# Fitting an antibody to a lysine-rich surface of IspD

A surface that mixes lysines with hydrophobic side chains poses a chemical problem: a binder must cover the nonpolar atoms while leaving each charge with water or a polar partner. The site considered here, formed by loops and helices of 2-C-methyl-D-erythritol 4-phosphate cytidylyltransferase (IspD) from *Wigglesworthia glossinidia brevipalpis*, presented that problem to an antibody Fv. All structures and binding outcomes below were predicted by computation, not measured.

Target sequence: MINHPEIIVIFPAAGIGKRMGYKYPKQYIKIKNKTILEHSISLFIDKIYVKKILIAINKKDYWFNKLSILKNKKINIVIGGKSRTESVISALKFVSKVDWVLVHDAVRPCLHKNDLNKLLKVINISPFGAILAAPIYDTVKKSYGNFISHTIKRNKLWRALTPQLFNLKILINCLKIITSKGEIITDESSALEKCGYKLNLVHGRSDNIKITYPEDLNFANFFINNIKE

Starting Fv: VH: QVQLVQSGAEVKKPGSSVKVSCKASGGTFSDYAMHWVRQAPGQGLEWIGYIIPIFGTAEYNQKFKDKATITADESTNTAYMELSSLRSEDTAVYYCARLGYESEGYLFDYWGQGTLVTVSS VL: DIQMTQSPSTLSASVGDRVTITCSASSSISDMHWYQQKPGKAPKLLIYAASSLESGVPARFSGSGSGTEFTLTISSLQPDDFATYYCQQYNSYPYTFGQGTKVEVK

Residues were numbered sequentially along each chain, without an antibody numbering scheme. Each variant was made from the best design so far, called the template.

## The CDR3 loops near target Ile48

The variant combining VH L99E with VL S92D/Y93W seemed, by prediction, to hurt binding severely. In the template, VH Leu99 lay against target Ile48 and VL Tyr93 against target Ile2, while VL Ser92 had no stable partner. The variant could not be placed reliably on the target, so contacts could not identify the cause.

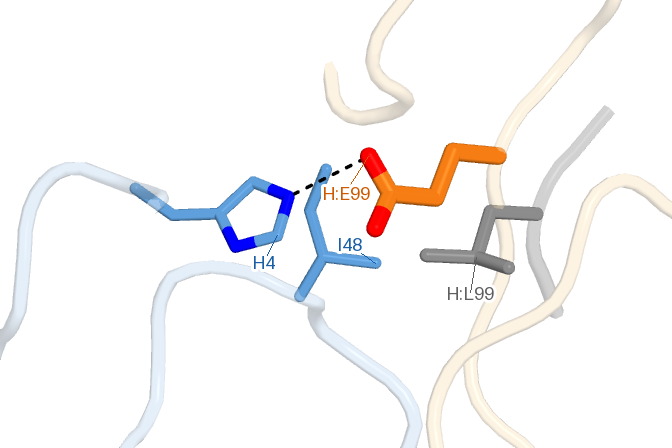
VH L99E near target His4 and Ile48, with the old side chain gray, the new one orange and target residues blue. Here and below, any dashes link polar atoms that lie close in one sampled model; a bond that most other predictions lack is treated as absent in the text.

In the presence of VH S30N/L99E, predicted binding appeared essentially unaffected, and the template was retained. VH Asn30, in CDR-H1, only grazed the target, much as serine had. VH Glu99 still touched target Ile48, plausibly through its methylene groups, while contacts elsewhere were both gained and lost. Glutamate alone was therefore unlikely to explain the preceding result.

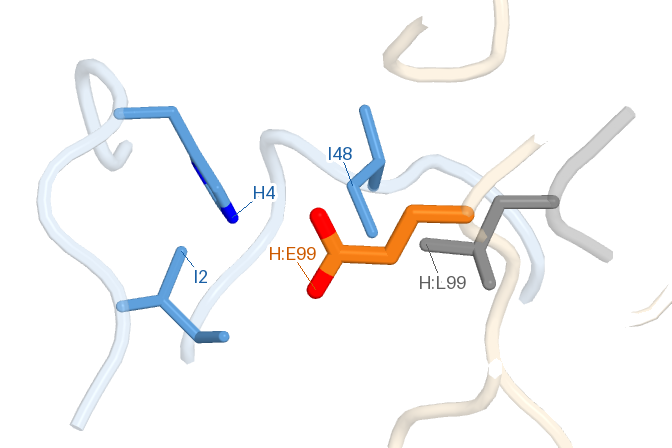
VH L99E with target Ile2, His4 and Ile48.

## The target's N-terminus and Lys73 loop

All told, the VH T57I/E104S/G105E variant was predicted to bind more strongly, and it became the template. In CDR-H2, Ile57 rested on target Asn3 and His4, which threonine had scarcely reached. In CDR-H3, Glu104 had only brushed target Lys73; Ser104 lay against it and hydrogen-bonded to target Asn72. VH Glu105, replacing an unengaged glycine, formed a salt bridge with that lysine. Both the added packing and the relocated charge may have helped, but their effects were not separated.

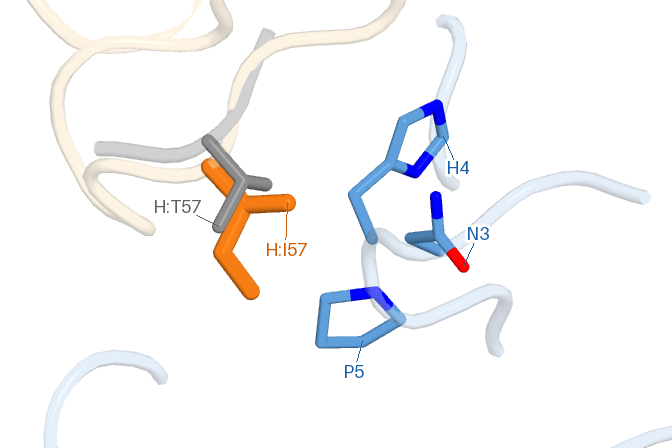
VH T57I beside target Asn3, His4 and Pro5.

The VH L99E/S104E/E105G variant, set against the template, was a weaker binder in the predictions. VH Glu99 preserved the contact with target Ile48, and VH Glu104 touched target Asn72 and bonded through its backbone to target Lys73. However, the serine's hydrogen bond to Asn72 and the salt bridge from VH Glu105 disappeared. VL Asp31 paired with the lysine instead, apparently without making up the loss.

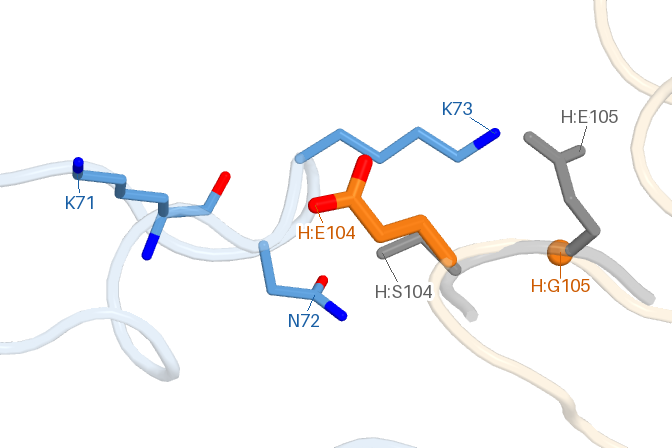
VH S104E/E105G beside target Lys71, Asn72 and Lys73.

## Across the three VH loops

With VH D31Y/L99Q and VL D31E, the Fv was expected to bind less tightly. VH Tyr31, in CDR-H1, reached target Lys113, Asn114 and Asn117, but gave up the aspartate's salt bridge to target Lys47. VH Gln99 made only marginal contact with target Ile48, and VL Glu31 lost a faint contact with target Lys73. The missing charge pair was a plausible cause, although it was not isolated.

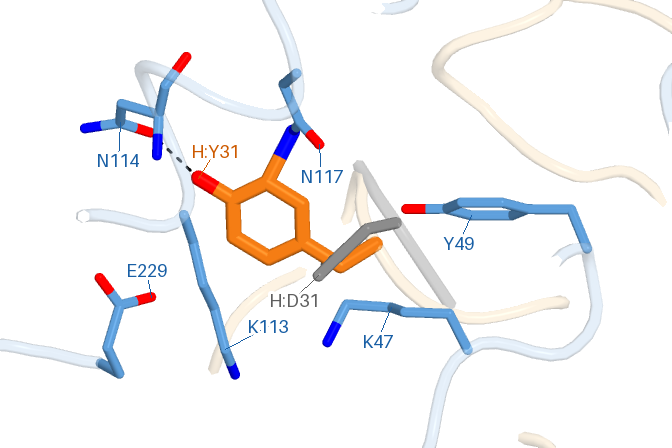
VH D31Y among target Lys47, Tyr49, Lys113, Asn114, Asn117 and Glu229.

Against the target, the VH I57Y/L99E/S103G variant was predicted to perform worse than the template. VH Tyr57 kept the isoleucine's partners and added target Pro5, VH Glu99 still met target Ile48, and VH position 103 remained out of contact. Nearby, VH Ile52 lost its packing with target Tyr49, as did VH Glu59 with target His4. The larger ring may have unsettled its CDR-H2 neighbors.

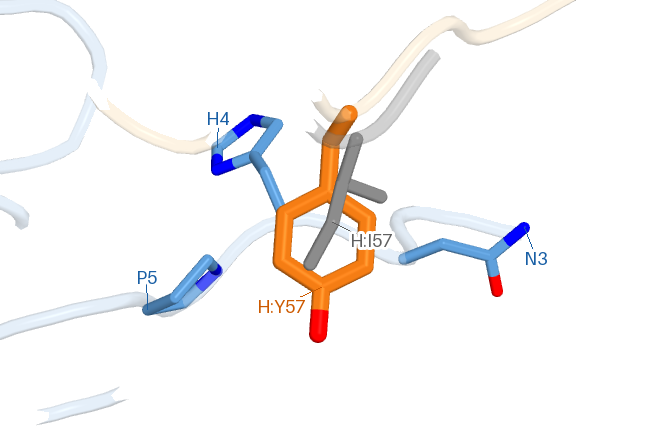
VH I57Y beside target Asn3, His4 and Pro5.

VH Y50W/E59Q/Y106Q seemed to hurt computed binding greatly. In CDR-H2, Tyr50 had hydrogen-bonded to target His4, and Glu59 to the backbone of target Asn3 and His4. In CDR-H3, Tyr106 had engaged target Lys47, Ile48 and Lys74. No dependable complex emerged, perhaps because two sets of hydrogen bonds were disturbed at once.

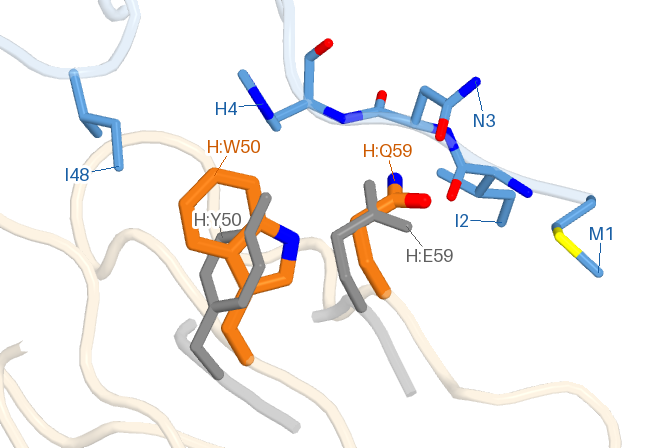
VH Y50W/E59Q with target Met1, Ile2, Asn3, His4 and Ile48.

In the presence of VH L99Q/E102T/S103G, predicted binding appeared slightly enhanced, and these CDR-H3 mutations were carried forward. VH Gln99 lay against target Ile48 as leucine had, and VH positions 102 and 103 had no lasting contact before or after. VH Ser104 gained a hydrogen bond to the backbone of target Lys73, suggesting a small adjustment of the loop. That bond had also appeared in less favorable variants, so it was at most a partial explanation.

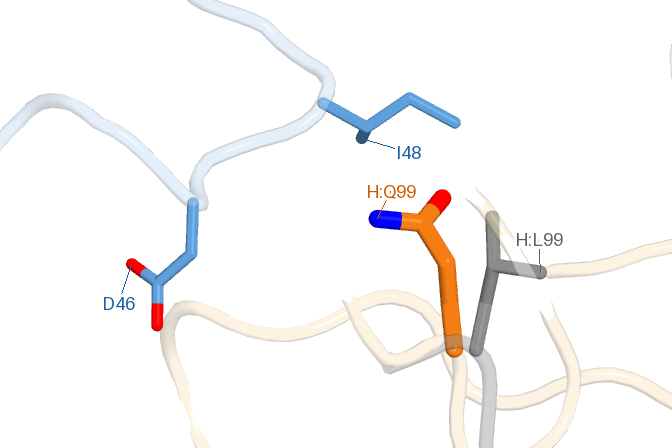
VH L99Q near target Asp46 and Ile48.

## The target helix from Lys113 to Lys121

Overall, the VH I54L/L107A variant was modelled as binding more weakly. Leu54, in CDR-H2, covered the same target residues as isoleucine: Tyr49, Asn117, Leu120 and Lys121. VH position 107 had no consistent target contact in either form, yet its CDR-H3 neighbors Gln99, Tyr101 and Ser104 each lost an interaction. VH Leu107 may have supported that loop from within the antibody.

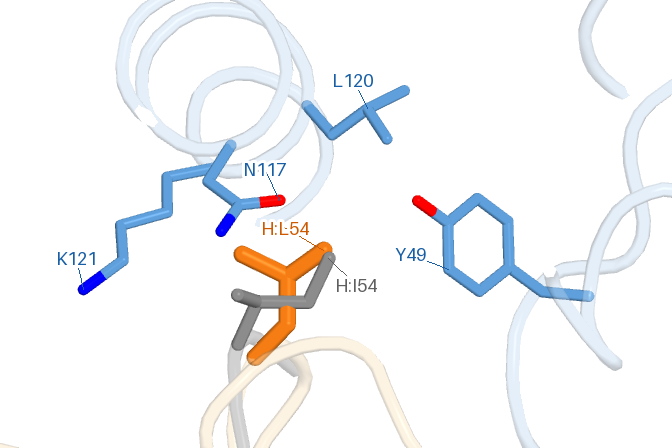
VH I54L against target Tyr49, Asn117, Leu120 and Lys121.

The variant pairing VH I54L with VL D31N was, by prediction, a stronger binder than the template and replaced it. VH Leu54 again kept the same partners, while Asn31, in CDR-L1, lightly touched target Lys73, which the template's aspartate had not held. These small differences did not explain the gain. The comparison did suggest that VH L107A had been the liability in the preceding variant.

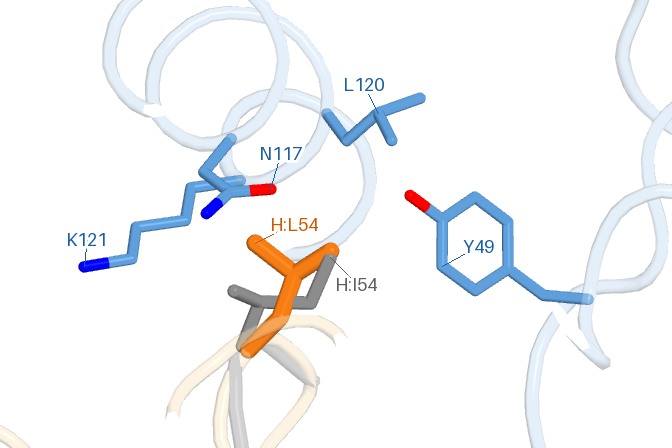
VH I54L with target Tyr49, Asn117, Leu120 and Lys121.

With VH T28P and VL N31D/Y90H, the Fv was expected to bind slightly less tightly. Pro28, in CDR-H1, still lay against target Lys113 but lost the threonine's hydrogen bond to it, a possible cost of removing a hydroxyl. VL Asp31 skimmed target Lys73 as asparagine had, and VL His90 gave up the tyrosine's faint contact with target Ile48.

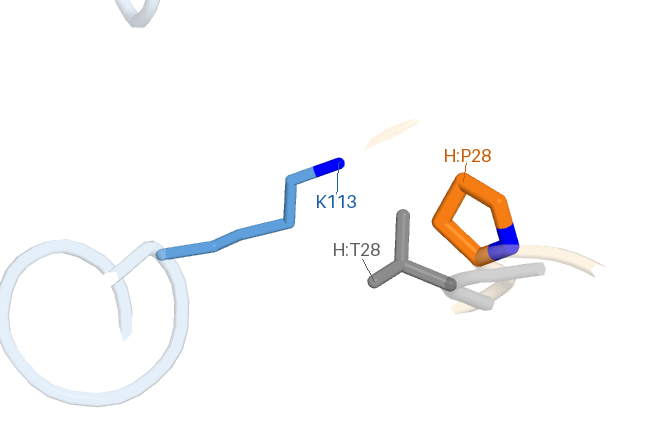
VH T28P beside target Lys113.

## CDR-H3 and the flanking loops

Against the target, the variant with VH S104D and VL N31D was predicted to perform worse than the template. VH Asp104 hydrogen-bonded to target Asn72 but lost both of the serine's interactions with target Lys73, and VL Asp31 no longer reached that lysine. Contacts from VH Thr28 to target Lys113 and from VH Tyr101 to target Lys74 were also diminished. Adding negative charge near a lysine was apparently insufficient without suitable geometry.

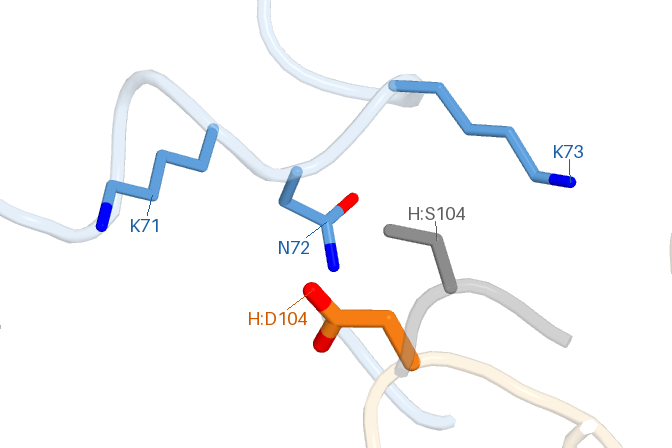
VH S104D beside target Lys71, Asn72 and Lys73.

The single mutation VH Y106I seemed to damage predicted binding severely. The tyrosine had covered target Ile48 while hydrogen-bonding to target Lys74 and the backbone of target Lys47. The isoleucine variant yielded no reliable binding geometry. A shorter, branched side chain without a hydroxyl presumably could not perform both jobs, and loss of this tyrosine may also have contributed to the VH Y50W/E59Q/Y106Q result.

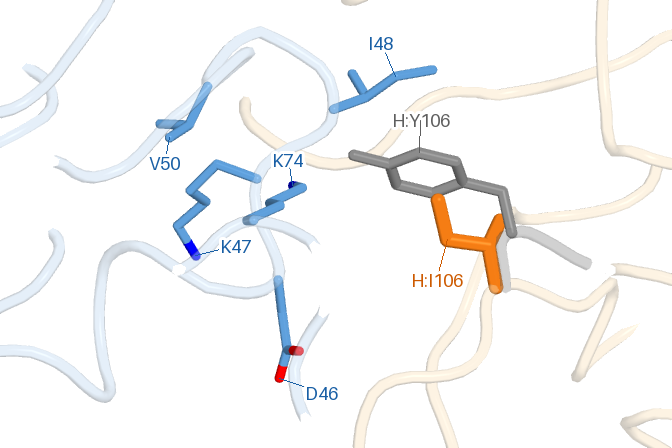
VH Y106I among target Asp46, Lys47, Ile48, Val50 and Lys74.

In the presence of VH G100S/T102R and VL Y90H, computed binding appeared about unchanged, and the template was kept. Neither VH position engaged the target steadily before or after, and VL His90 again lost only a glancing contact with target Ile48. These positions seemed tolerant, which pointed toward the other mutations in the earlier variant containing VL Y90H.

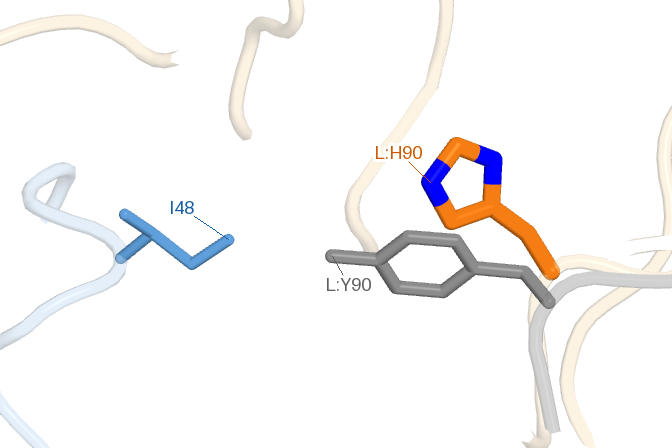
VL Y90H near target Ile48.

All told, the VH Y32K/L54Q/I57L variant was predicted to bind far more weakly. In CDR-H1, Lys32 exchanged the tyrosine's packing and hydrogen bond with target Asp46 for a salt bridge, but brought a positive charge close to target Lys47. VH Gln54 retained only target Asn117, losing Tyr49, Leu120 and Lys121, whereas VH Leu57 kept its predecessor's partners. Charge repulsion and lost hydrophobic coverage were both plausible causes.

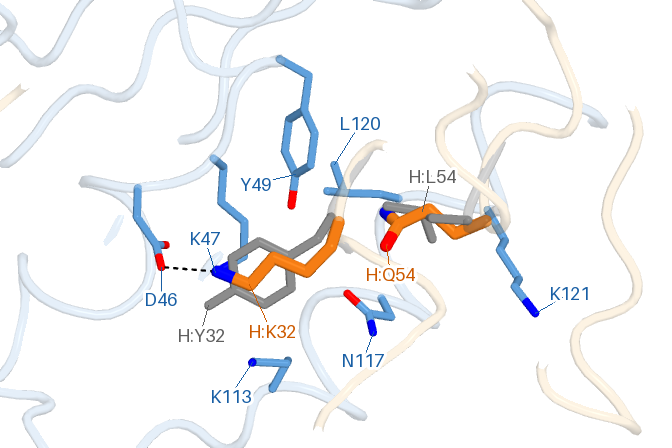
VH Y32K/L54Q with target Asp46, Lys47, Tyr49, Lys113, Asn117, Leu120 and Lys121.

## The whole interface

The best design carried VH I54L/T57I/L99Q/E102T/S103G/E104S/G105E and VL D31N. It was predicted to bind far better than the starting Fv, and its interface was modelled with confidence.

Final Fv: VH: QVQLVQSGAEVKKPGSSVKVSCKASGGTFSDYAMHWVRQAPGQGLEWIGYIIPLFGIAEYNQKFKDKATITADESTNTAYMELSSLRSEDTAVYYCARQGYTGSEYLFDYWGQGTLVTVSS VL: DIQMTQSPSTLSASVGDRVTITCSASSSISNMHWYQQKPGKAPKLLIYAASSLESGVPARFSGSGSGTEFTLTISSLQPDDFATYYCQQYNSYPYTFGQGTKVEVK

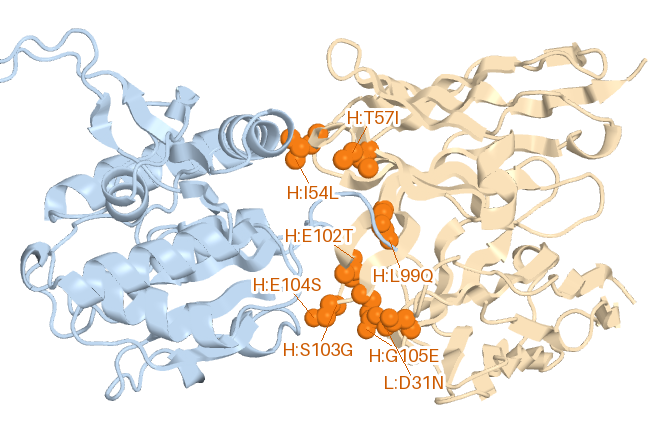
The final complex, with the target pale blue, the Fv pale orange and side chains that differ from the start shown as orange spheres.

The predictions favored an interface carried mainly by VH. The clearest preference was for tyrosine at VH 106, offering a ring to target Ile48 and hydrogen bonds around it. Near target Tyr49 and Leu120, the favored design used hydrophobic residues at VH 52, 54 and 55. Along the target's N-terminus, it combined packing by VH Ile57 and VL Tyr93 with hydrogen bonds from VH Tyr50 and Glu59, while VH Tyr32 and Tyr101 lay against target Asp46.

Acidic residues were favored where they met a specific lysine: VH Asp31 with target Lys47, VH Glu105 with target Lys73, and the unvaried VH framework residue Glu74 with target Lys121. Small hydroxyl-bearing residues suited VH 28 and 104. The changes to avoid, mostly inferred from combined mutations, were removing VH Tyr106, making VH 54 polar, placing a positive charge at VH 32, introducing bulky rings at VH 31 or 57, making VH 104 acidic, and shortening VH Leu107, even though it made no stable contact with the target.